# Design review: a helical minibinder for a DUF2750 protein

The starting design is an 83-residue minibinder that lays its second and third helices against a DUF2750 domain-containing protein from Arcobacteraceae.

Target sequence: MTVLIPVDSTNRDECVIASIEENKSWAFVTLDGGKISKIEFVERREDISVWIDAVVVINELEYVWPFMDEGIIALIAPTQKSIDEIVEAFLFKDLHDFTV

Starting sequence: NEALRREIRRLLREVARERDLARARRIFDEIRRLLRRALGGEIPVTPEERREFEALLRRLIRGYANWLRRYRERQRREQQQNQ

Computed backbone of the complex, before any changes:
Amino acid sequence: MTVLIPVDSTNRDECVIASIEENKSWAFVTLDGGKISKIEFVERREDISVWIDAVVVINELEYVWPFMDEGIIALIAPTQKSIDEIVEAFLFKDLHDFTV
Amino acid sequence: NEALRREIRRLLREVARERDLARARRIFDEIRRLLRRALGGEIPVTPEERREFEALLRRLIRGYANWLRRYRERQRREQQQNQ
């Protein structure tokens, strides 16, 4: 299971989710057995060559259509900021969906 | 701002009839561009109009998700019928 998060820095402990248009980096999170197994920080989305299951964004106004075109699930983190908060909410299905 | 609303309504009607993904996506992107330009200060908008355009942009983004889902369902059905 892989989750992509736009973030404001490459500091694992301090970075927070950012707008797709203002992010400094992408945090590419690999989950295994309900736990984070790896976090990779990449400068560009196109540097990720493996499948992405979901992308998490800050709100409903984010330009997620290119991800949707690729079959990537787009989710909203309405209150979560850190990677750990977002992953917890993802696993408990607390993140908001774009579809109704 | 009536000219903007008319153009958006026209594009929404056009995309509702569209069956091609690439053309539909261009229409959706044009509507998004118009709303982003208005919300970005390129034209004067009242606070009420700003709230209206933000709500429309949210619905547009979800609307594309729904349009894409319906498109993919049609593609699956047409493939089954042509086999």

The binder's Phe28, Leu60, Ile61 and Tyr64 gather around the target's Trp65, while its arginines reach the target's acidic Glu21 and Asp69. All structures and outcomes here are computed, with each swap's effect inferred from a modelled interface rather than measured. Each variant changes the binder alone and is compared with the working design, the best one so far.

## 1. Positions 21, 32 and 54

Leucine 21 goes to lysine, arginine 32 to histidine and glutamate 54 to arginine. Leu21 has no steady contact, Arg32 pairs with target Glu21 and packs on Tyr63 and Trp65, and Glu54 grazes target Leu61.

Association is predicted to be favored over the starting design, and this becomes the working design. His32 keeps the aromatic packing and hydrogen-bonds to the target's Leu61 backbone, Arg54 forms a salt bridge with target Glu60, and Lys21 brushes target Asp69. Better charge matching may contribute, though no swap is isolated.

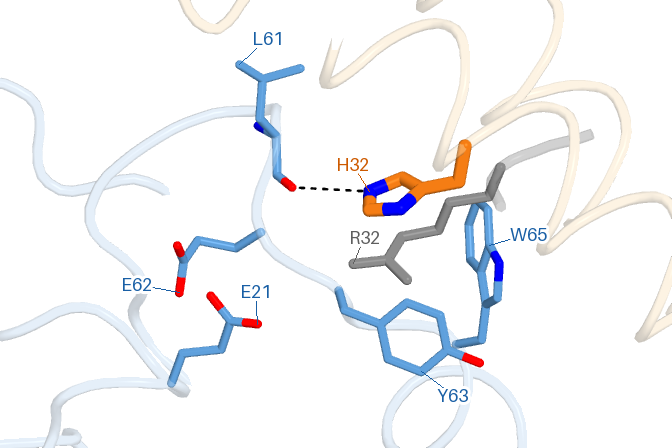
Arginine 32 to histidine near target Glu21, Leu61, Tyr63 and Trp65, with the old side chain gray, the new one orange and target residues blue. These views use one predicted model apiece and draw its polar contacts as dashes; the text counts only contacts that most of the models share.

## 2. Positions 29 and 40

Aspartate 29 goes to tyrosine and glycine 40 to leucine. Asp29 hydrogen-bonds to target Tyr63 and Trp65, while Gly40 skims Leu61.

The binder is expected to attach far less firmly. No reliable pose emerges, but either added bulk or lost hydrogen bonding could be responsible.

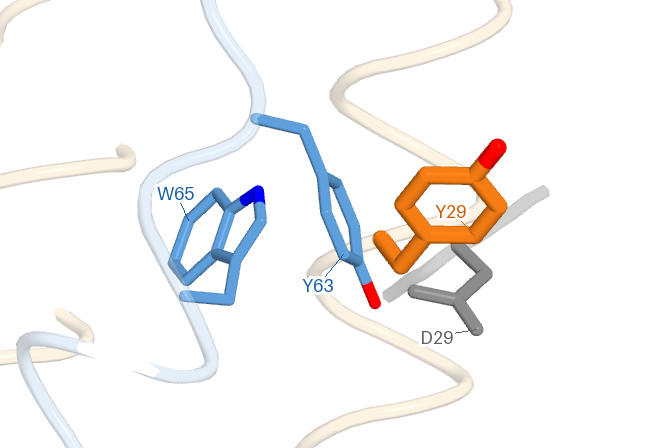
Aspartate 29 to tyrosine, with target Tyr63 and Trp65.

## 3. Positions 35 and 36

Leucine 35 goes to tyrosine and arginine 36 to isoleucine. Leu35 grazes target Leu61; Arg36 packs against it and pairs with target Glu21.

The model suggests this variant probably binds worse. Tyr35 finds no steady partner, and Ile36 keeps the packing but cannot form the salt bridge, a plausible cost.

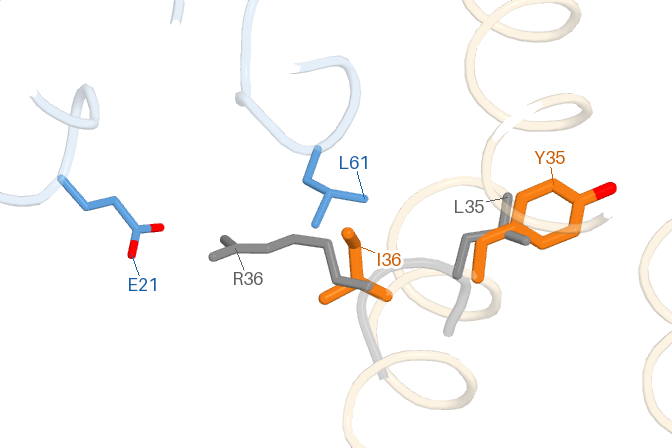
Arginine 36 to isoleucine and leucine 35 to tyrosine, with target Glu21 and Leu61.

## 4. Positions 57 and 72

Leucine 57 goes to aspartate and arginine 72 to histidine. Leu57 rests on target Glu60 and Leu61, and Arg72 hydrogen-bonds to the target's Asp69 backbone.

The prediction flags a possible large affinity loss, and the placement is uncertain. Aspartate would put like charge beside target Glu60, while histidine may fall short of the backbone.

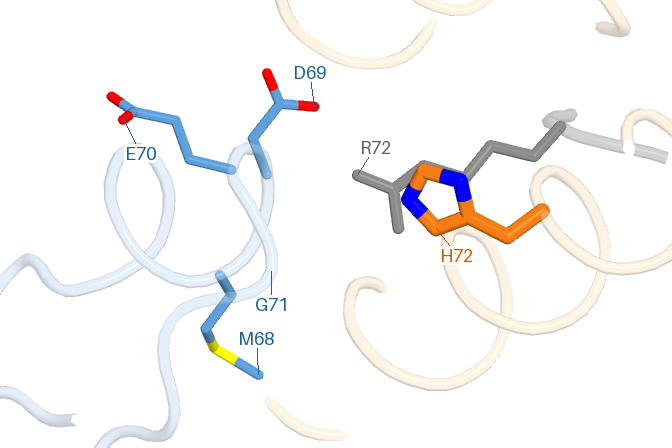
Arginine 72 to histidine, with target Met68, Asp69, Glu70 and Gly71.

## 5. Positions 18, 33 and 36

Glutamate 18 and arginine 33 each go to leucine, and arginine 36 to lysine. Only Arg36 holds steady contacts, with target Glu21 and Leu61.

Predicted binding strength grows, so all three swaps enter the working design. Lys36 preserves the Glu21 salt bridge, and the binder's Arg72 adds a hydrogen bond to the target's Met68 backbone. Neither leucine engages the target, leaving the gain largely unexplained.

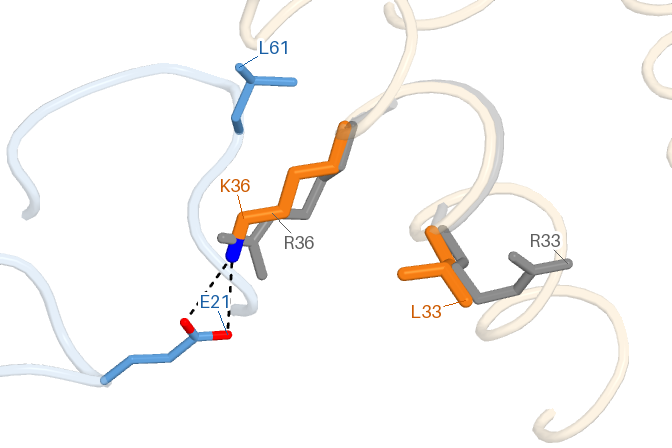
Arginine 36 to lysine and arginine 33 to leucine, with target Glu21 and Leu61.

## 6. Positions 21, 61 and 72

Lysine 21 goes to threonine, isoleucine 61 to leucine and arginine 72 to glutamate. Lys21 now pairs with target Asp69, Ile61 packs on target Phe98 and Thr99, and Arg72 bonds to the Met68 and Asp69 backbone.

The computed effect on binding is strongly negative, with no dependable pose. Removing positive charge near target Asp69 is a likely cause, though the reshaped side chain at 61 may also matter.

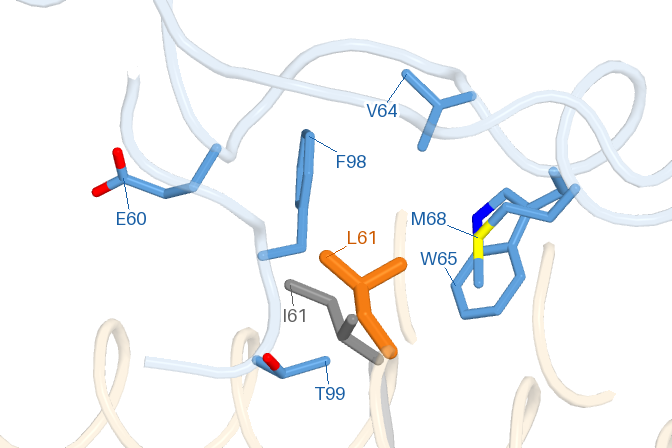
Isoleucine 61 to leucine, with target Trp65, Met68, Phe98 and Thr99.

## 7. Positions 25, 29 and 65

Arginine 25 goes to phenylalanine, aspartate 29 to asparagine and alanine 65 to methionine. Arg25 packs on target Trp65, pairs with Asp69 and, like the binder's Asp29, hydrogen-bonds to Tyr63. Ala65 grazes target Met68.

Modelled association is heavily disfavored, and the complex is not confidently placed. Phenylalanine cannot supply arginine's polar links, which may account for part of the drop.

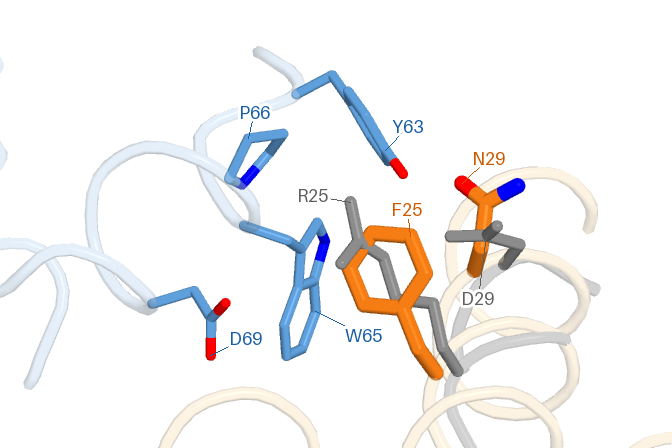
Arginine 25 to phenylalanine and aspartate 29 to asparagine, with target Tyr63, Trp65 and Asp69.

## 8. Positions 21, 39 and 61

Lysine 21 and leucine 39 each go to arginine, and isoleucine 61 to valine. Lys21 pairs with target Asp69, Leu39 packs on target Leu61, and Ile61 meets target Phe98 and Thr99.

The binder is predicted to hold on much less firmly. Both arginines keep their predecessors' partners, while Val61 trades target Thr99 for Met68. These modest shifts do not explain so large a drop.

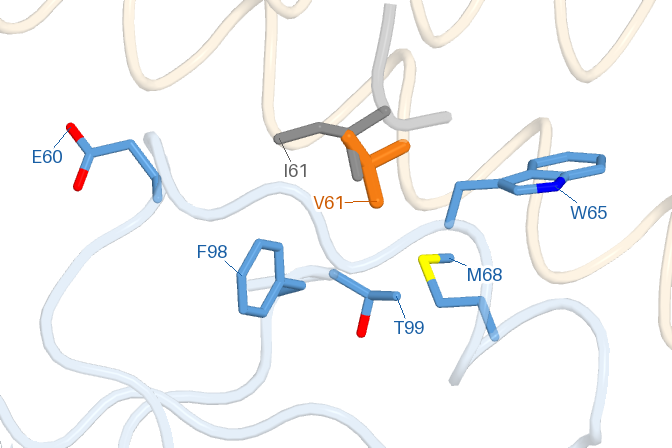
Isoleucine 61 to valine, with target Met68, Phe98 and Thr99.

## 9. Positions 43 and 60

Isoleucine 43 and leucine 60 each go to methionine. Ile43 sits in a loop without steady target contact, and Leu60 packs on target Trp65.

By the prediction, this variant probably binds better, and it becomes the working design. Met43 stays clear of the target, Met60 keeps the tryptophan contact, and the binder's Phe28 packs there too. Flexible methionine may let both settle against the ring, though its share is untested.

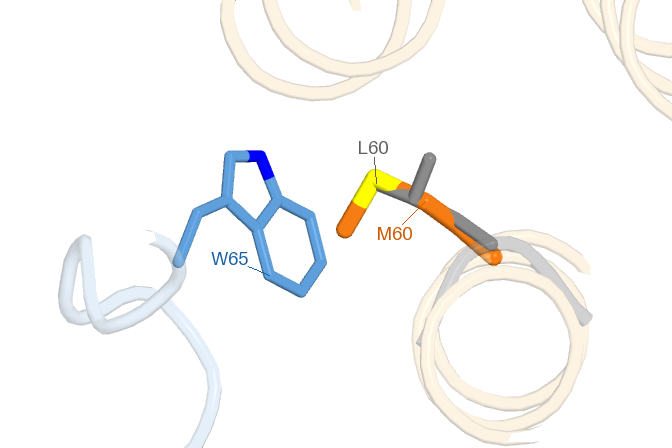
Leucine 60 to methionine, with target Trp65.

## 10. Positions 32 and 54

Histidine 32 goes to alanine and arginine 54 to histidine. His32 bonds to the target's Leu61 backbone and packs on Tyr63; Arg54 pairs with target Glu60.

The model flags a possible steep fall in affinity and settles on no clear pose. Alanine lacks a hydrogen-bonding side chain and histidine is mostly uncharged, so both anchors are likely lost.

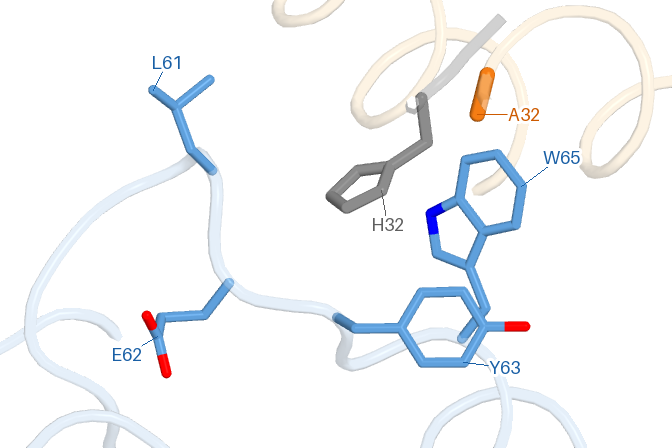
Histidine 32 to alanine, with target Leu61, Glu62, Tyr63 and Trp65.

## 11. Positions 29, 61 and 64

Aspartate 29 goes to glutamate, isoleucine 61 to arginine and tyrosine 64 to methionine. Asp29 hydrogen-bonds to target Tyr63, and Ile61 packs on Phe98 and Thr99. Tyr64 rests on target Trp65 and Met68 and hydrogen-bonds to Asp69.

Predicted binding strength shrinks sharply. Arg61 gains a salt bridge to target Glu60 and backbone bonds at Phe98 and Val100, but Glu29, Met64 and the binder's Arg25 lose their polar links to target Tyr63 and Asp69. The new bonds apparently cannot compensate.

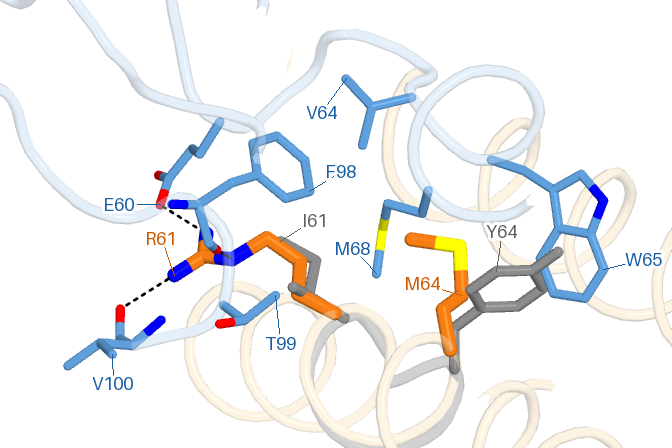
Isoleucine 61 to arginine and tyrosine 64 to methionine, with target Glu60, Trp65, Met68, Phe98 and Val100.

## 12. Positions 35 and 68

Leucine 35 goes to aspartate and leucine 68 to glutamate. Leu35 skims target Leu61, and Leu68 packs on target Met68.

The expected effect on binding is severely negative, with the pose left in doubt. Acids are probably poor replacements for these nonpolar residues facing an already acidic surface.

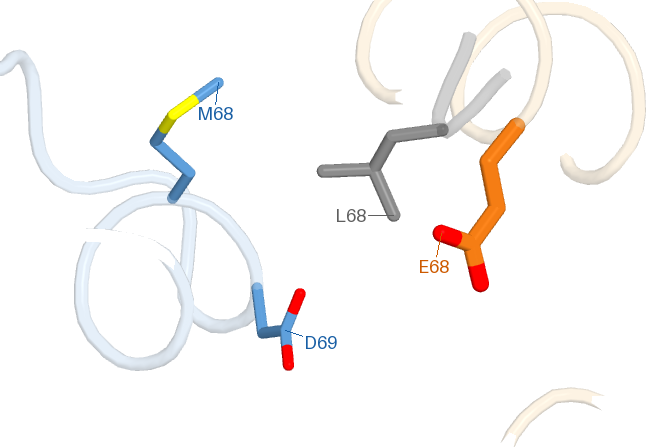
Leucine 68 to glutamate, overlaid on the working design's pose, with target Met68 and Asp69.

## 13. Positions 28 and 40

Phenylalanine 28 goes to tyrosine and glycine 40 to leucine. Phe28 packs on target Trp65, while Gly40 grazes Leu61.

Association is computed to be strongly disfavored. Both new residues keep those contacts, though the binder's Ile61 loses target Thr99. The contacts offer little explanation; the leucine, shared with variant 2, is a suspect.

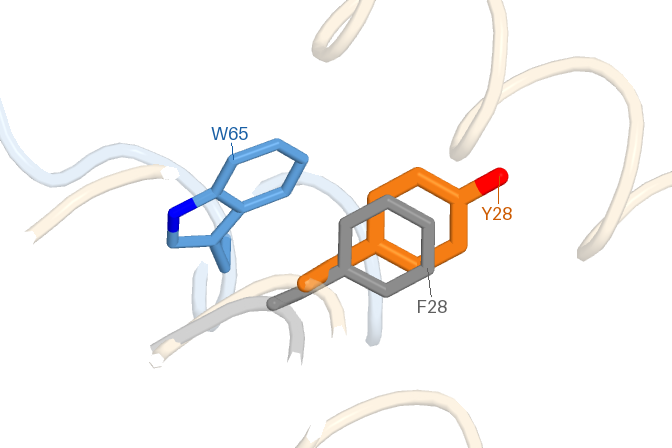
Phenylalanine 28 to tyrosine, with target Trp65.

## 14. Positions 35 and 54

Leucine 35 goes to alanine and arginine 54 to valine. Leu35 lightly touches target Leu61, and Arg54 pairs with target Glu60.

The binder is expected to attach much more weakly. Ala35 keeps its glancing contact, while Val54 has no steady partner. As in variant 10, losing the salt bridge is a plausible cause.

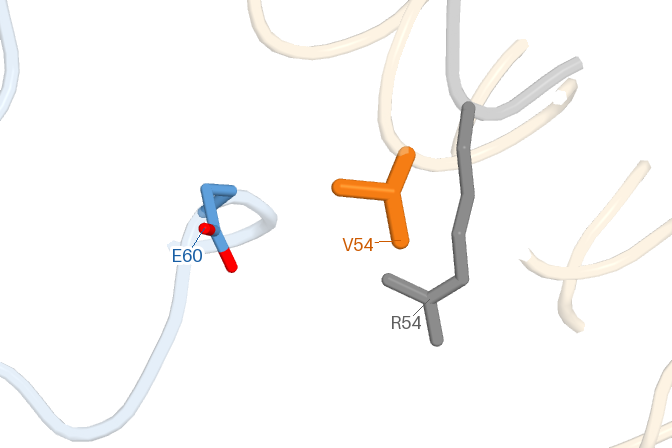
Arginine 54 to valine, with target Glu60.

## 15. Positions 61 and 62

Isoleucine 61 goes to threonine and arginine 62 to methionine. Ile61 packs on target Phe98 and Thr99, and Arg62 brushes Thr99 and Val100.

As modelled, this variant probably binds far worse. Thr61 hydrogen-bonds to target Trp65 and packs on it, Met68 and Phe98, while Met62 takes over Thr99. The binder's Leu39 and Leu57 each lose packing, suggesting a shifted fit.

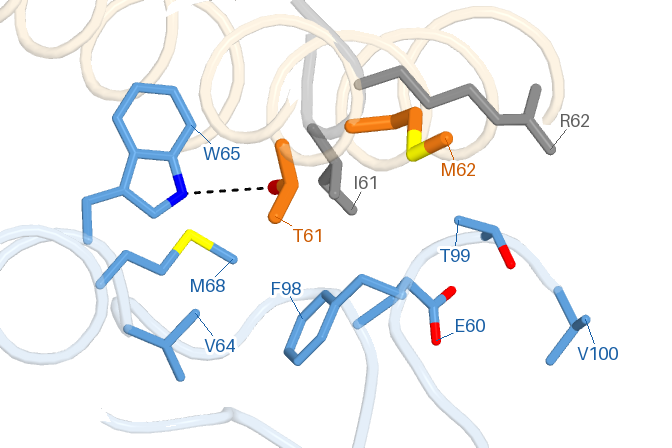
Isoleucine 61 to threonine and arginine 62 to methionine, with target Trp65, Met68, Phe98 and Thr99.

## 16. Positions 18, 32 and 60

Leucine 18 goes back to glutamate, histidine 32 to glutamine and methionine 60 to serine. Leu18 has no steady contact, His32 meets the target's Leu61 backbone and Tyr63, and Met60 packs on Trp65.

The prediction flags a possible affinity loss. Glu18 remains unengaged, and Gln32 keeps the backbone bond but packs on target Trp65 instead of Tyr63. Ser60 hardly reaches the tryptophan, so thinner packing may be the cost.

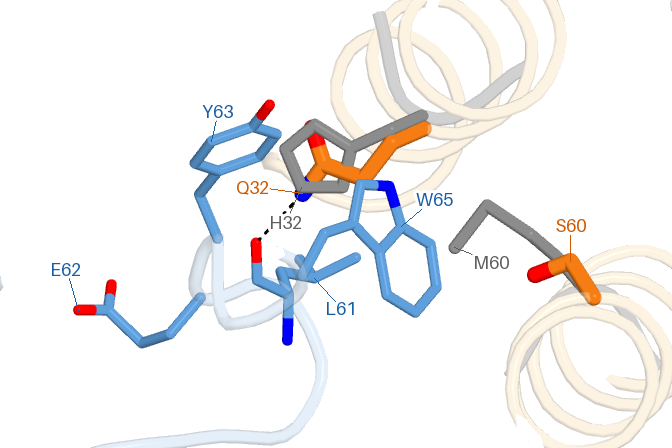
Histidine 32 to glutamine and methionine 60 to serine, with target Leu61, Tyr63 and Trp65.

## 17. Positions 25, 35 and 60

Arginine 25 goes to glutamine, and leucine 35 and methionine 60 each to phenylalanine. Arg25 engages target Tyr63, Trp65 and Asp69, Leu35 grazes Leu61, and Met60 packs on Trp65.

Computed binding strength falls steeply. Gln25 only brushes target Tyr63 and Trp65, and Phe35 still just skims Leu61. Phe60 packs on the tryptophan, but the binder's Phe28 no longer does. Lost polar links and crowding could both contribute.

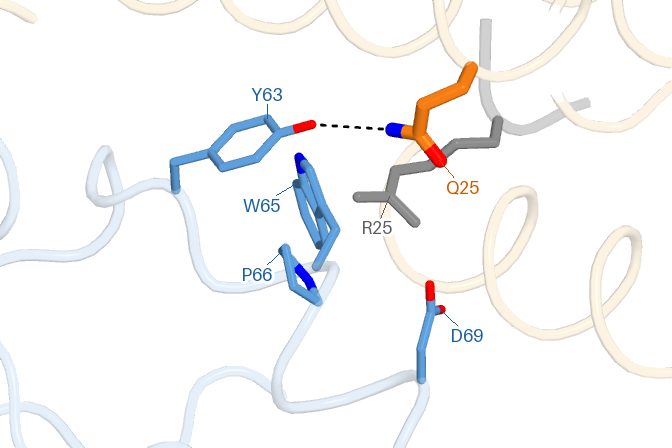
Arginine 25 to glutamine, with target Tyr63, Trp65 and Asp69.

## The final design

Variant 9, which also carries the swaps from variants 1 and 5, is the best overall. It is predicted to bind far better than the start, with a confidently modelled interface.

Final sequence: NEALRREIRRLLREVARLRDKARARRIFDEIHLLLKRALGGEMPVTPEERREFRALLRRMIRGYANWLRRYRERQRREQQQNQ

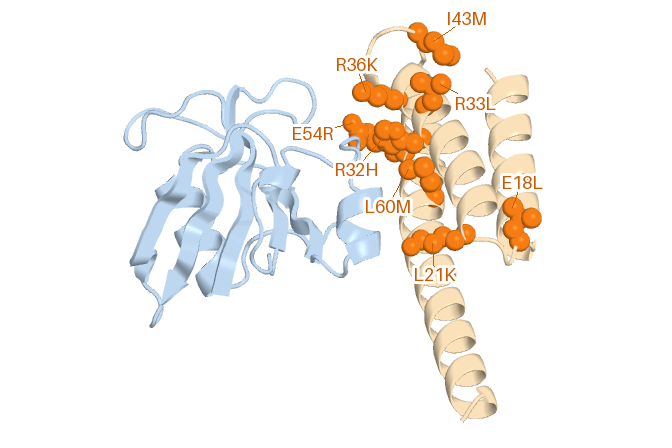
The final complex, with the target pale blue, the binder pale orange and side chains that differ from the start as orange spheres.

## What this target wants

The predictions favor a nonpolar center: binder Phe28, Met60 and Tyr64 against target Trp65, Leu68 against Met68, Leu39 and Leu57 against Leu61, and Ile61 against Phe98 and Thr99.

Around it, they favor positive side chains facing the target's acids: binder Lys21 and Arg25 at Asp69, Lys36 at Glu21 and Arg54 at Glu60. Hydrogen bonds complete the fit, from binder Arg25 and Asp29 to target Tyr63, from Tyr64 to Asp69, and from His32 and Arg72 to the target's backbone.

The predictions argue against stripping those positive charges, placing acids at binder positions 35, 57, 68 or 72, or putting leucine at 40. Every variant replacing the binder's Asp29, Leu35 or Ile61 also fares worse, even with conservative swaps. Because swaps always come in groups, these preferences remain inferences about each position.